The binder covers a surface of a bacterial toxin where a short helix, the loop leading into it and part of a second helix present several arginines, along with polar side chains and a phenylalanine. The binder is a nanobody of 118 residues, and both chains are numbered sequentially, without an antibody scheme. All structures and binding effects here are computed, not measured.

Target sequence: MSEKSLIFTDYLKYRAQLRGFDLDLIEKIIRYSPERYIDSESYRFVVIGDHANKLVMIPYEETENTITPVTIHATTRQQIKFRLTTGRLSHE

Starting binder: EVQLVESGGGVVQPGGSLRLSCAASGFTFDDYIDYWYRQAAGIERELIATIDVDGDTAYVDSVKGRFTISRDNSENTMYLQMNSLRAEDTGLYYCARFDVETNYLEYWGQGTLVTVSS

This is the structural model for those sequences.
Amino acid sequence: MSEKSLIFTDYLKYRAQLRGFDLDLIEKIIRYSPERYIDSESYRFVVIGDHANKLVMIPYEETENTITPVTIHATTRQQIKFRLTTGRLSHE
Amino acid sequence: EVQLVESGGGVVQPGGSLRLSCAASGFTFDDYIDYWYRQAAGIERELIATIDVDGDTAYVDSVKGRFTISRDNSENTMYLQMNSLRAEDTGLYYCARFDVETNYLEYWGQGTLVTVSS
Repeated sequence: MSEKSLIFTDYLKYRAQLRGFDLDLIEKIIRYSPERYIDSESYRFVVIGDHANKLVMIPYEETENTITPVTIHATTRQQIKFRLTTGRLSHE
Repeated sequence: EVQLVESGGGVVQPGGSLRLSCAASGFTFDDYIDYWYRQAAGIERELIATIDVDGDTAYVDSVKGRFTISRDNSENTMYLQMNSLRAEDTGLYYCARFDVETNYLEYWGQGTLVTVSS
């Protein structure tokens, strides 16, 4: 697995604290979740994972040496399916 | 108790515009995923537009560029602006709201009818 450094911005930390998301679990999702997409408008990578009983979507940017999550929010399987069928999200 | 009420439908000519509203009540949090569906006669209800927690939108191809979903949290209302209406847009329009704090999806009321005369 990649040893890229995970960078938590002040905005991501703020978002996580506000909504009760655990940074350690966010890191596990980003590093190990098998469900990943590309956003056709932002061209960011998007990883999907379970955070306790919530399905979460984490768009992130990646360099040779770093991974930077942009935000985190809850989502639904219906929302993911719709974004895939409409082309807003695509498989890597 | 949560409730969604659709309004703003009517009869319009092809090429016309309508703005649908969905008034939400009973929700206590401000982070939502919002949806518009439509249903033509004899067909299953179809999801046509969404807006996520961060305001990012997605649309089916048949409405993309003509319809715009939006939301005003201060008014507890979501909207669907429909431009360049076509006969195939005729149907009942419904909203739905997912409350990310409670993990609860509230489905629509009775809907609002849009009729585009051919």

At the start, binder Asp31, Asp52, Asp54 and Asp56 form salt bridges with target Arg19, Arg83, Arg15 and Arg88, respectively. Binder Leu47, Thr50, Ala58 and Val60 gather around target Phe82. This design is the first running best.

Trial 1. The threonine 50 to tyrosine variant is predicted to leave the binder far less able to bind the target. In CDR2, binder Thr50 hydrogen-bonds to target Gln79 and rests against Phe82. The tyrosine variant yields no reliable pose, so crowding by the large ring is only an inference. Threonine stays.

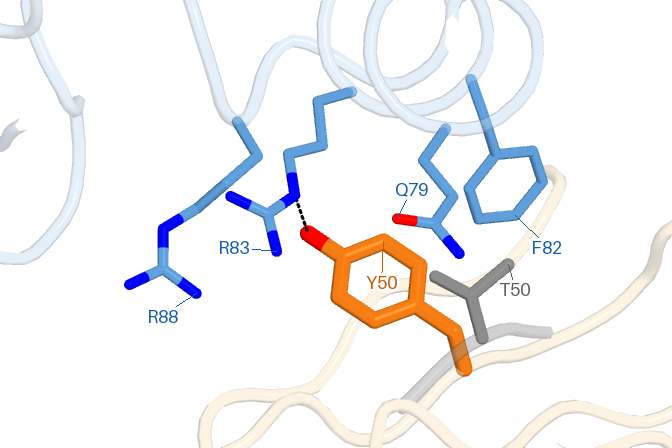
Threonine 50 to tyrosine, with the old side chain gray, the new one orange, and target Gln79, Phe82, Arg83 and Arg88 blue. Dashes in these pictures mark polar contacts in a single prediction; the discussion ignores those that don't recur across predictions.

Trial 2. Variant: alanine 58 to aspartate with glutamate 101 to aspartate. Predicted outcome: binder likely tighter than the running best. Binder position 58 in CDR2 keeps its contact with target Phe82, now reaches Arg88 and forms a salt bridge with Arg83. In CDR3, binder Asp101 pairs with target Lys54, which the glutamate only grazes. Either new charge pair could explain the gain, and both mutations are carried forward.

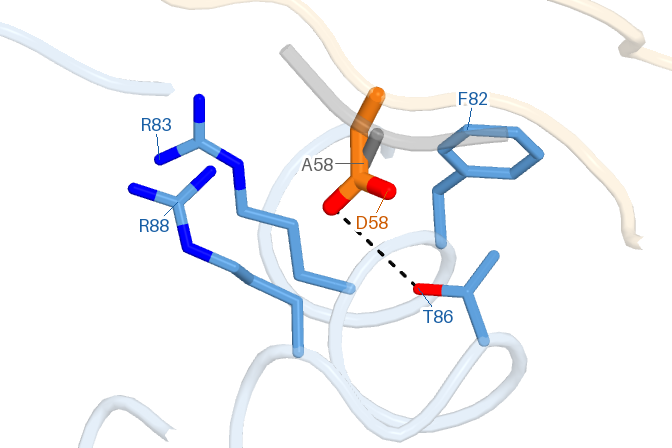
Alanine 58 to aspartate, beside target Phe82, Arg83, Thr86 and Arg88.

Trial 3. Modelled interface for aspartate 52 to histidine: likely worse than that of the running best. This CDR2 position trades its salt bridge with target Arg83 for a hydrogen bond to His73 and packing against His73, Thr75 and Gln79. Nearby, binder Asp54 loses its bridges to target Arg15 and Arg19. The new contacts apparently cannot repay the lost charge pairing, and aspartate stays.

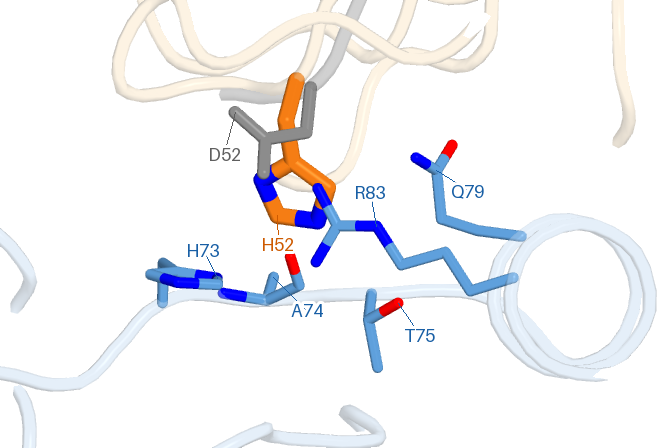
Aspartate 52 to histidine, with target His73, Thr75, Gln79 and Arg83.

Trial 4. The tyrosine 104 to glutamate variant is expected to leave the binder better able to bind the target. Neither side chain at this CDR3 position makes a lasting target contact, so contacts do not explain the gain. Extra negative charge may suit the basic surface from a distance. The mutation is kept.

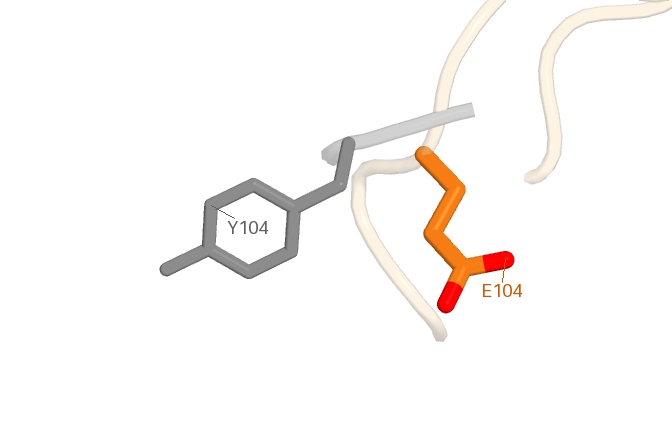
Tyrosine 104 to glutamate, with no target residue near enough to draw.

Trial 5. Variant: aspartate 101 to tryptophan. Predicted outcome: binder likely looser than the running best. In this comparison both side chains only brush target Lys54, while binder Asp58 loses salt bridges to target Arg83 and Arg88. Removing an acid near a lysine may be part of the cost. Aspartate stays.

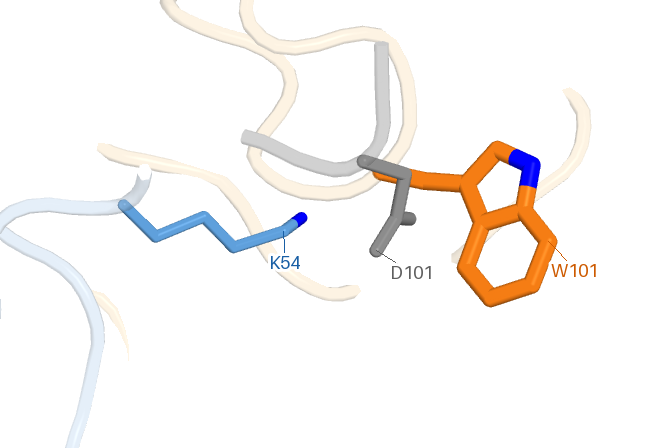
Aspartate 101 to tryptophan, next to target Lys54.

Trial 6. Modelled interface for aspartate 30 to threonine, phenylalanine 98 to glutamine, valine 100 to threonine and asparagine 103 to glutamine: likely better than that of the running best. The three CDR3 changes converge on target Thr76. Binder Gln98 keeps the packing there and adds a hydrogen bond, and binder Thr100 touches it as well as target Ala74. Binder Gln103 also lies against it, bonding to the backbone of target Thr75 and Arg77 instead of Asn53. Binder position 30 has no stable contact either way. Polar groups seem to suit this stretch, though no single mutation can be credited. All four are kept.

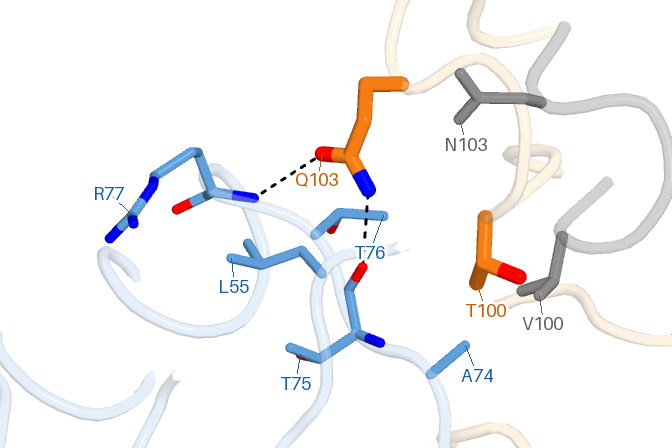
Asparagine 103 to glutamine and valine 100 to threonine, with the old binder overlaid on the new pose, near target Ala74, Thr75, Thr76 and Arg77.

Trial 7. The variant combining aspartate 52 to glutamate, aspartate 54 to phenylalanine, aspartate 101 to tyrosine and glutamate 106 to glutamine is predicted to be less able to bind. Binder Glu52 keeps its charge yet loses the bridge to target Arg83, suggesting that length matters. The two aromatic rings replace salt bridges to target Arg15, Arg19 and Lys54 with packing, while binder position 106 still hydrogen-bonds to target Gln78. Lost charge pairs are the probable cost, and none of the mutations is kept.

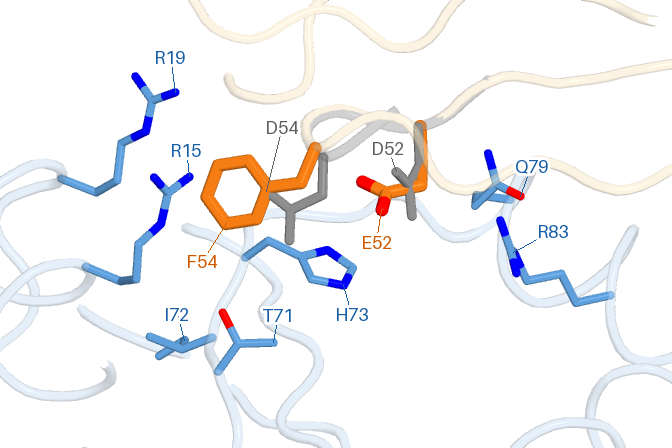
Aspartate 54 to phenylalanine and aspartate 52 to glutamate, among target Arg15, Arg19, His73, Gln79 and Arg83.

Trial 8. Variant: threonine 50 to methionine with glutamate 106 to serine. Predicted outcome: binder likely on par with the running best. Binder Met50 fits against target Gln79 and Phe82 without the threonine's hydrogen bond, and binder Ser106 no longer holds target Gln78. Flexible packing and new hydrogen bonds from binder Tyr35 and Asp52 may compensate. Neither mutation is adopted.

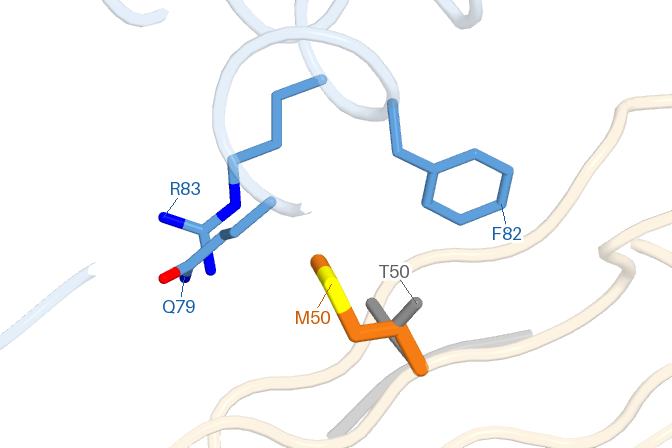
Threonine 50 to methionine, beside target Gln79, Phe82 and Arg83.

Trial 9. Modelled interface for aspartate 31 to tryptophan: likely about equal to that of the running best. This CDR1 position exchanges a salt bridge with target Arg19 for packing against it. An indole can lie favorably along an arginine, which may offset the loss. The running best is unchanged.

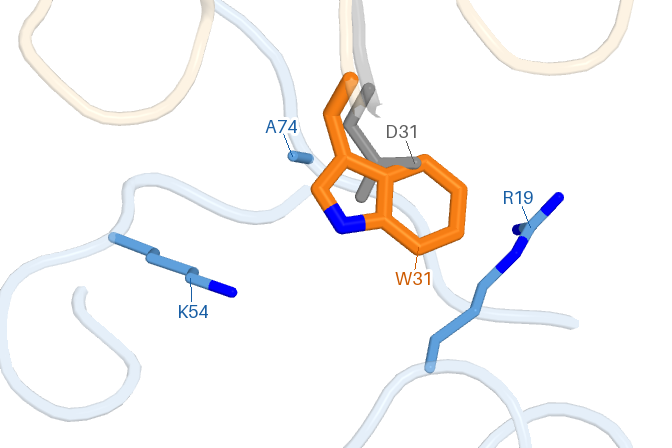
Aspartate 31 to tryptophan, with target Arg19, Lys54 and Ala74.

Trial 10. The tyrosine 35 to asparagine variant is expected to leave the binder better able to bind. The CDR1 tyrosine hydrogen-bonds to target Thr76 and leans on Gln78, whereas the smaller amide hydrogen-bonds to Gln78. CDR2 contacts shift too: binder Asp56 gains a backbone hydrogen bond with target Arg83, and binder Asp58 swaps its bridge to that arginine for a bond to target Thr86. Less bulk may let the helix settle more comfortably. Asparagine is carried forward.

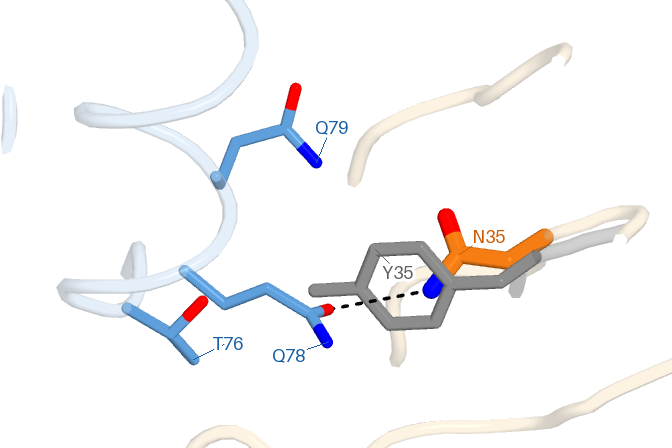
Tyrosine 35 to asparagine, facing target Thr76, Gln78 and Gln79.

Trial 11. Variant: isoleucine 33 to threonine with valine 53 to isoleucine. Predicted outcome: binder likely much looser than the running best. Binder Ile33 in CDR1 spans target Thr75, Thr76 and Gln79, but threonine reaches only the last. In CDR2, the larger binder Ile53 leaves target His73 for Arg19. Both changes disturb what looks like a close fit, and their shares cannot be separated. Both are dropped.

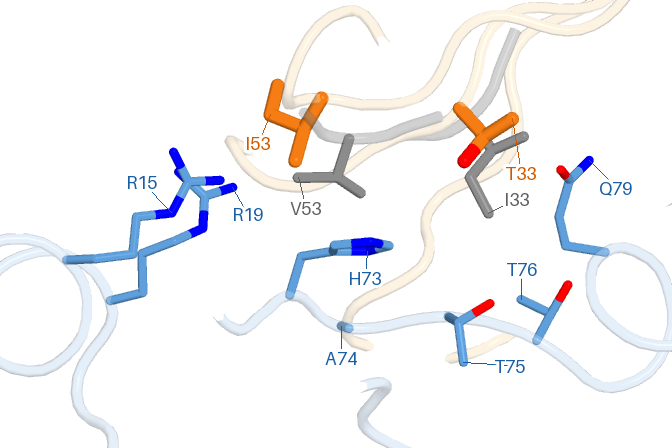
Isoleucine 33 to threonine and valine 53 to isoleucine, with target Arg19, His73, Thr75, Thr76 and Gln79.

Trial 12. Modelled interface for asparagine 35 to tyrosine with glutamine 103 to asparagine: likely worse than that of the running best. Both restore starting residues. Binder Tyr35 regains its bond to target Thr76 in place of the one to Gln78. Binder Asn103, one methylene shorter, loses hold of target Thr76 and the Thr75 backbone, suggesting that reach matters. Neither reversion is kept.

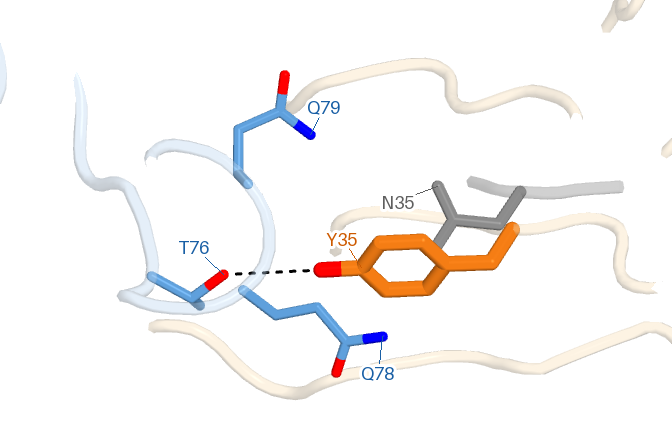
Asparagine 35 to tyrosine, near target Thr76, Gln78 and Gln79.

Trial 13. The aspartate 31 to tryptophan variant, now built with binder Asn35 present, is predicted to be less able to bind. The ring touches target Leu18 and Arg19 but again forfeits the salt bridge, and binder Asp58 stops packing against target Arg83. A mutation that is neutral in one background can apparently be costly in another. Aspartate stays.

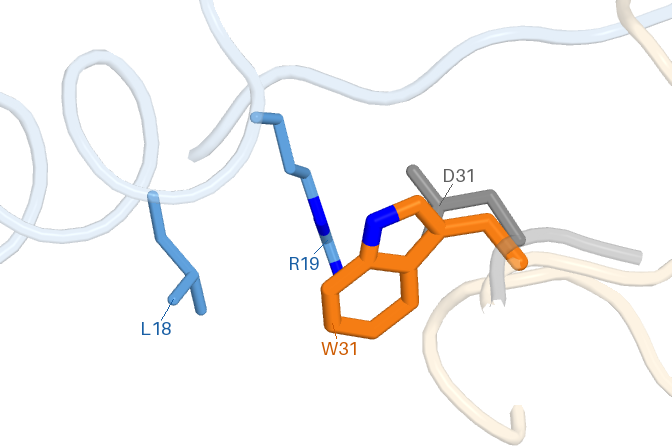
Aspartate 31 to tryptophan, beside target Leu18 and Arg19.

Trial 14. Variant: valine 53 to phenylalanine. Predicted outcome: binder likely looser than the running best. Valine sits against target His73, whereas the ring finds no consistent partner, and binder Ile33 loses target Thr75. As with isoleucine here, a larger side chain seems to fit poorly. Valine stays.

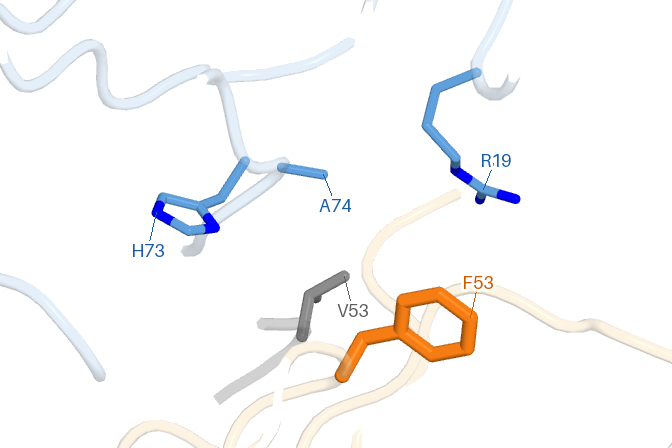
Valine 53 to phenylalanine, with target Arg19, His73 and Ala74.

Trial 15. Modelled interface for aspartate 58 to alanine: likely worse than that of the running best. Alanine still touches target Phe82 and Arg83 but gives up Arg88 and the hydrogen bond to Thr86. This lone reversion supports the aspartate in its own right, probably for its reach and polarity, since it has no salt bridge in the running best. Aspartate stays.

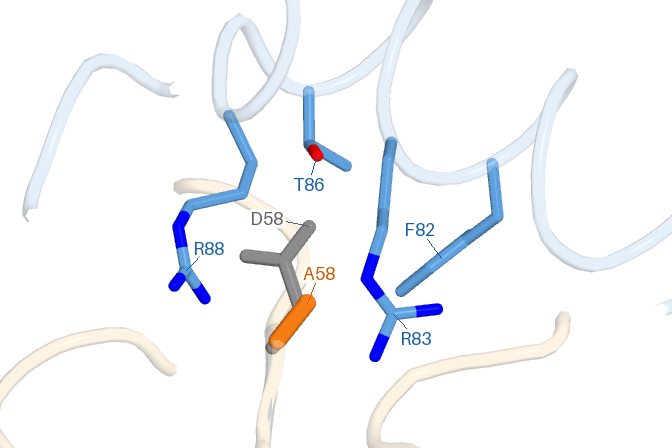
Aspartate 58 to alanine, among target Phe82, Arg83, Thr86 and Arg88.

Trial 16. The glutamine 98 to glutamate variant is expected to leave the binder about as able to bind as before. The similarly shaped acid keeps the contacts with target Thr76 and Gln78 and adds a hydrogen bond to the latter, while binder Asn35 loses its own. These changes may cancel, and glutamine stays.

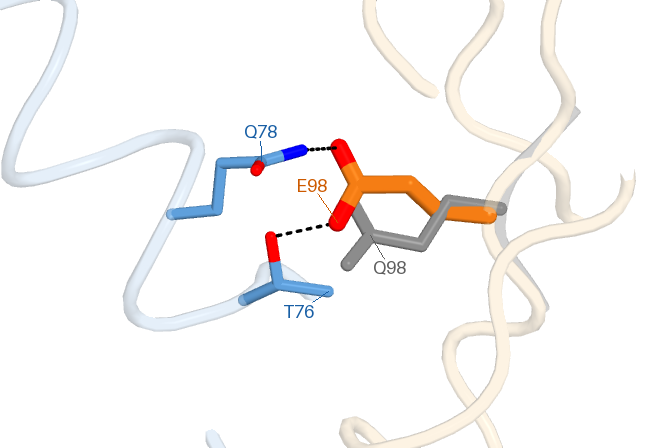
Glutamine 98 to glutamate, next to target Thr76 and Gln78.

Trial 17. Variant: threonine 50 to arginine with aspartate 52 to glycine. Predicted outcome: binder likely far looser than the running best. Binder Arg50 lies against target Gln79 and Phe82 without the hydrogen bond, and glycine cannot bridge to target Arg83. Adding a positive charge while removing an acid plausibly suits this basic patch badly, though neither effect is isolated. Both are dropped.

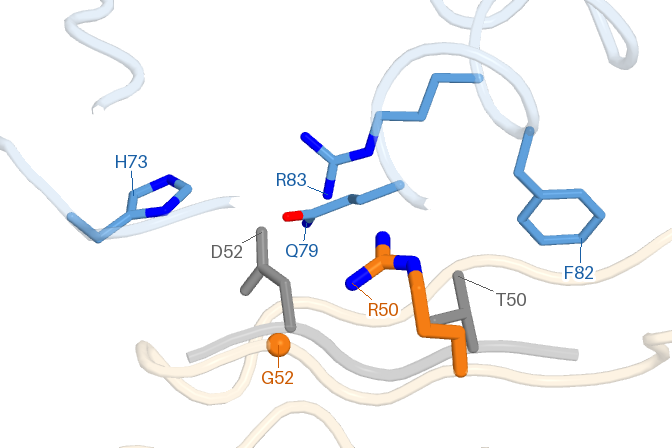
Threonine 50 to arginine and aspartate 52 to glycine, with target His73, Gln79, Phe82 and Arg83.

The overall best is the design from trial 10, predicted to bind far better than the start, with a confidently modelled interface. It carries binder Thr30, Asn35, Asp58, Gln98, Thr100, Asp101, Gln103 and Glu104.

Final binder: EVQLVESGGGVVQPGGSLRLSCAASGFTFTDYIDNWYRQAAGIERELIATIDVDGDTDYVDSVKGRFTISRDNSENTMYLQMNSLRAEDTGLYYCARQDTDTQELEYWGQGTLVTVSS

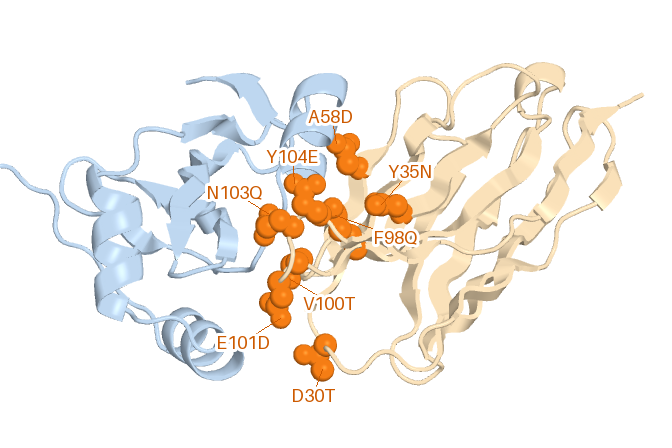
The whole final complex, with the target pale blue, the binder pale orange and side chains that differ from the start as orange spheres.

The predictions favor short acids facing this target's basic residues: binder Asp31 at target Arg19, Asp54 at Arg15 and Arg19, Asp52 at Arg83, Asp56 at Arg83 and Arg88, and Asp101 at Lys54. They also favor binder Asp58 beside target Thr86 and, without direct contact, binder Glu104. Along target Thr75 to Gln78, polar side chains are preferred: asparagine at binder position 35, glutamine or glutamate at 98 and probably glutamine at 103.

Packing appears to need closely sized side chains, with binder Ile33 across target Thr75, Thr76 and Gln79, binder Val53 on target His73, and binder Thr50, or perhaps methionine, on target Phe82. The predictions disfavor tyrosine at binder position 50, extra bulk at 53, a more positive CDR2, and, in most settings, trading a salt bridge for aromatic packing.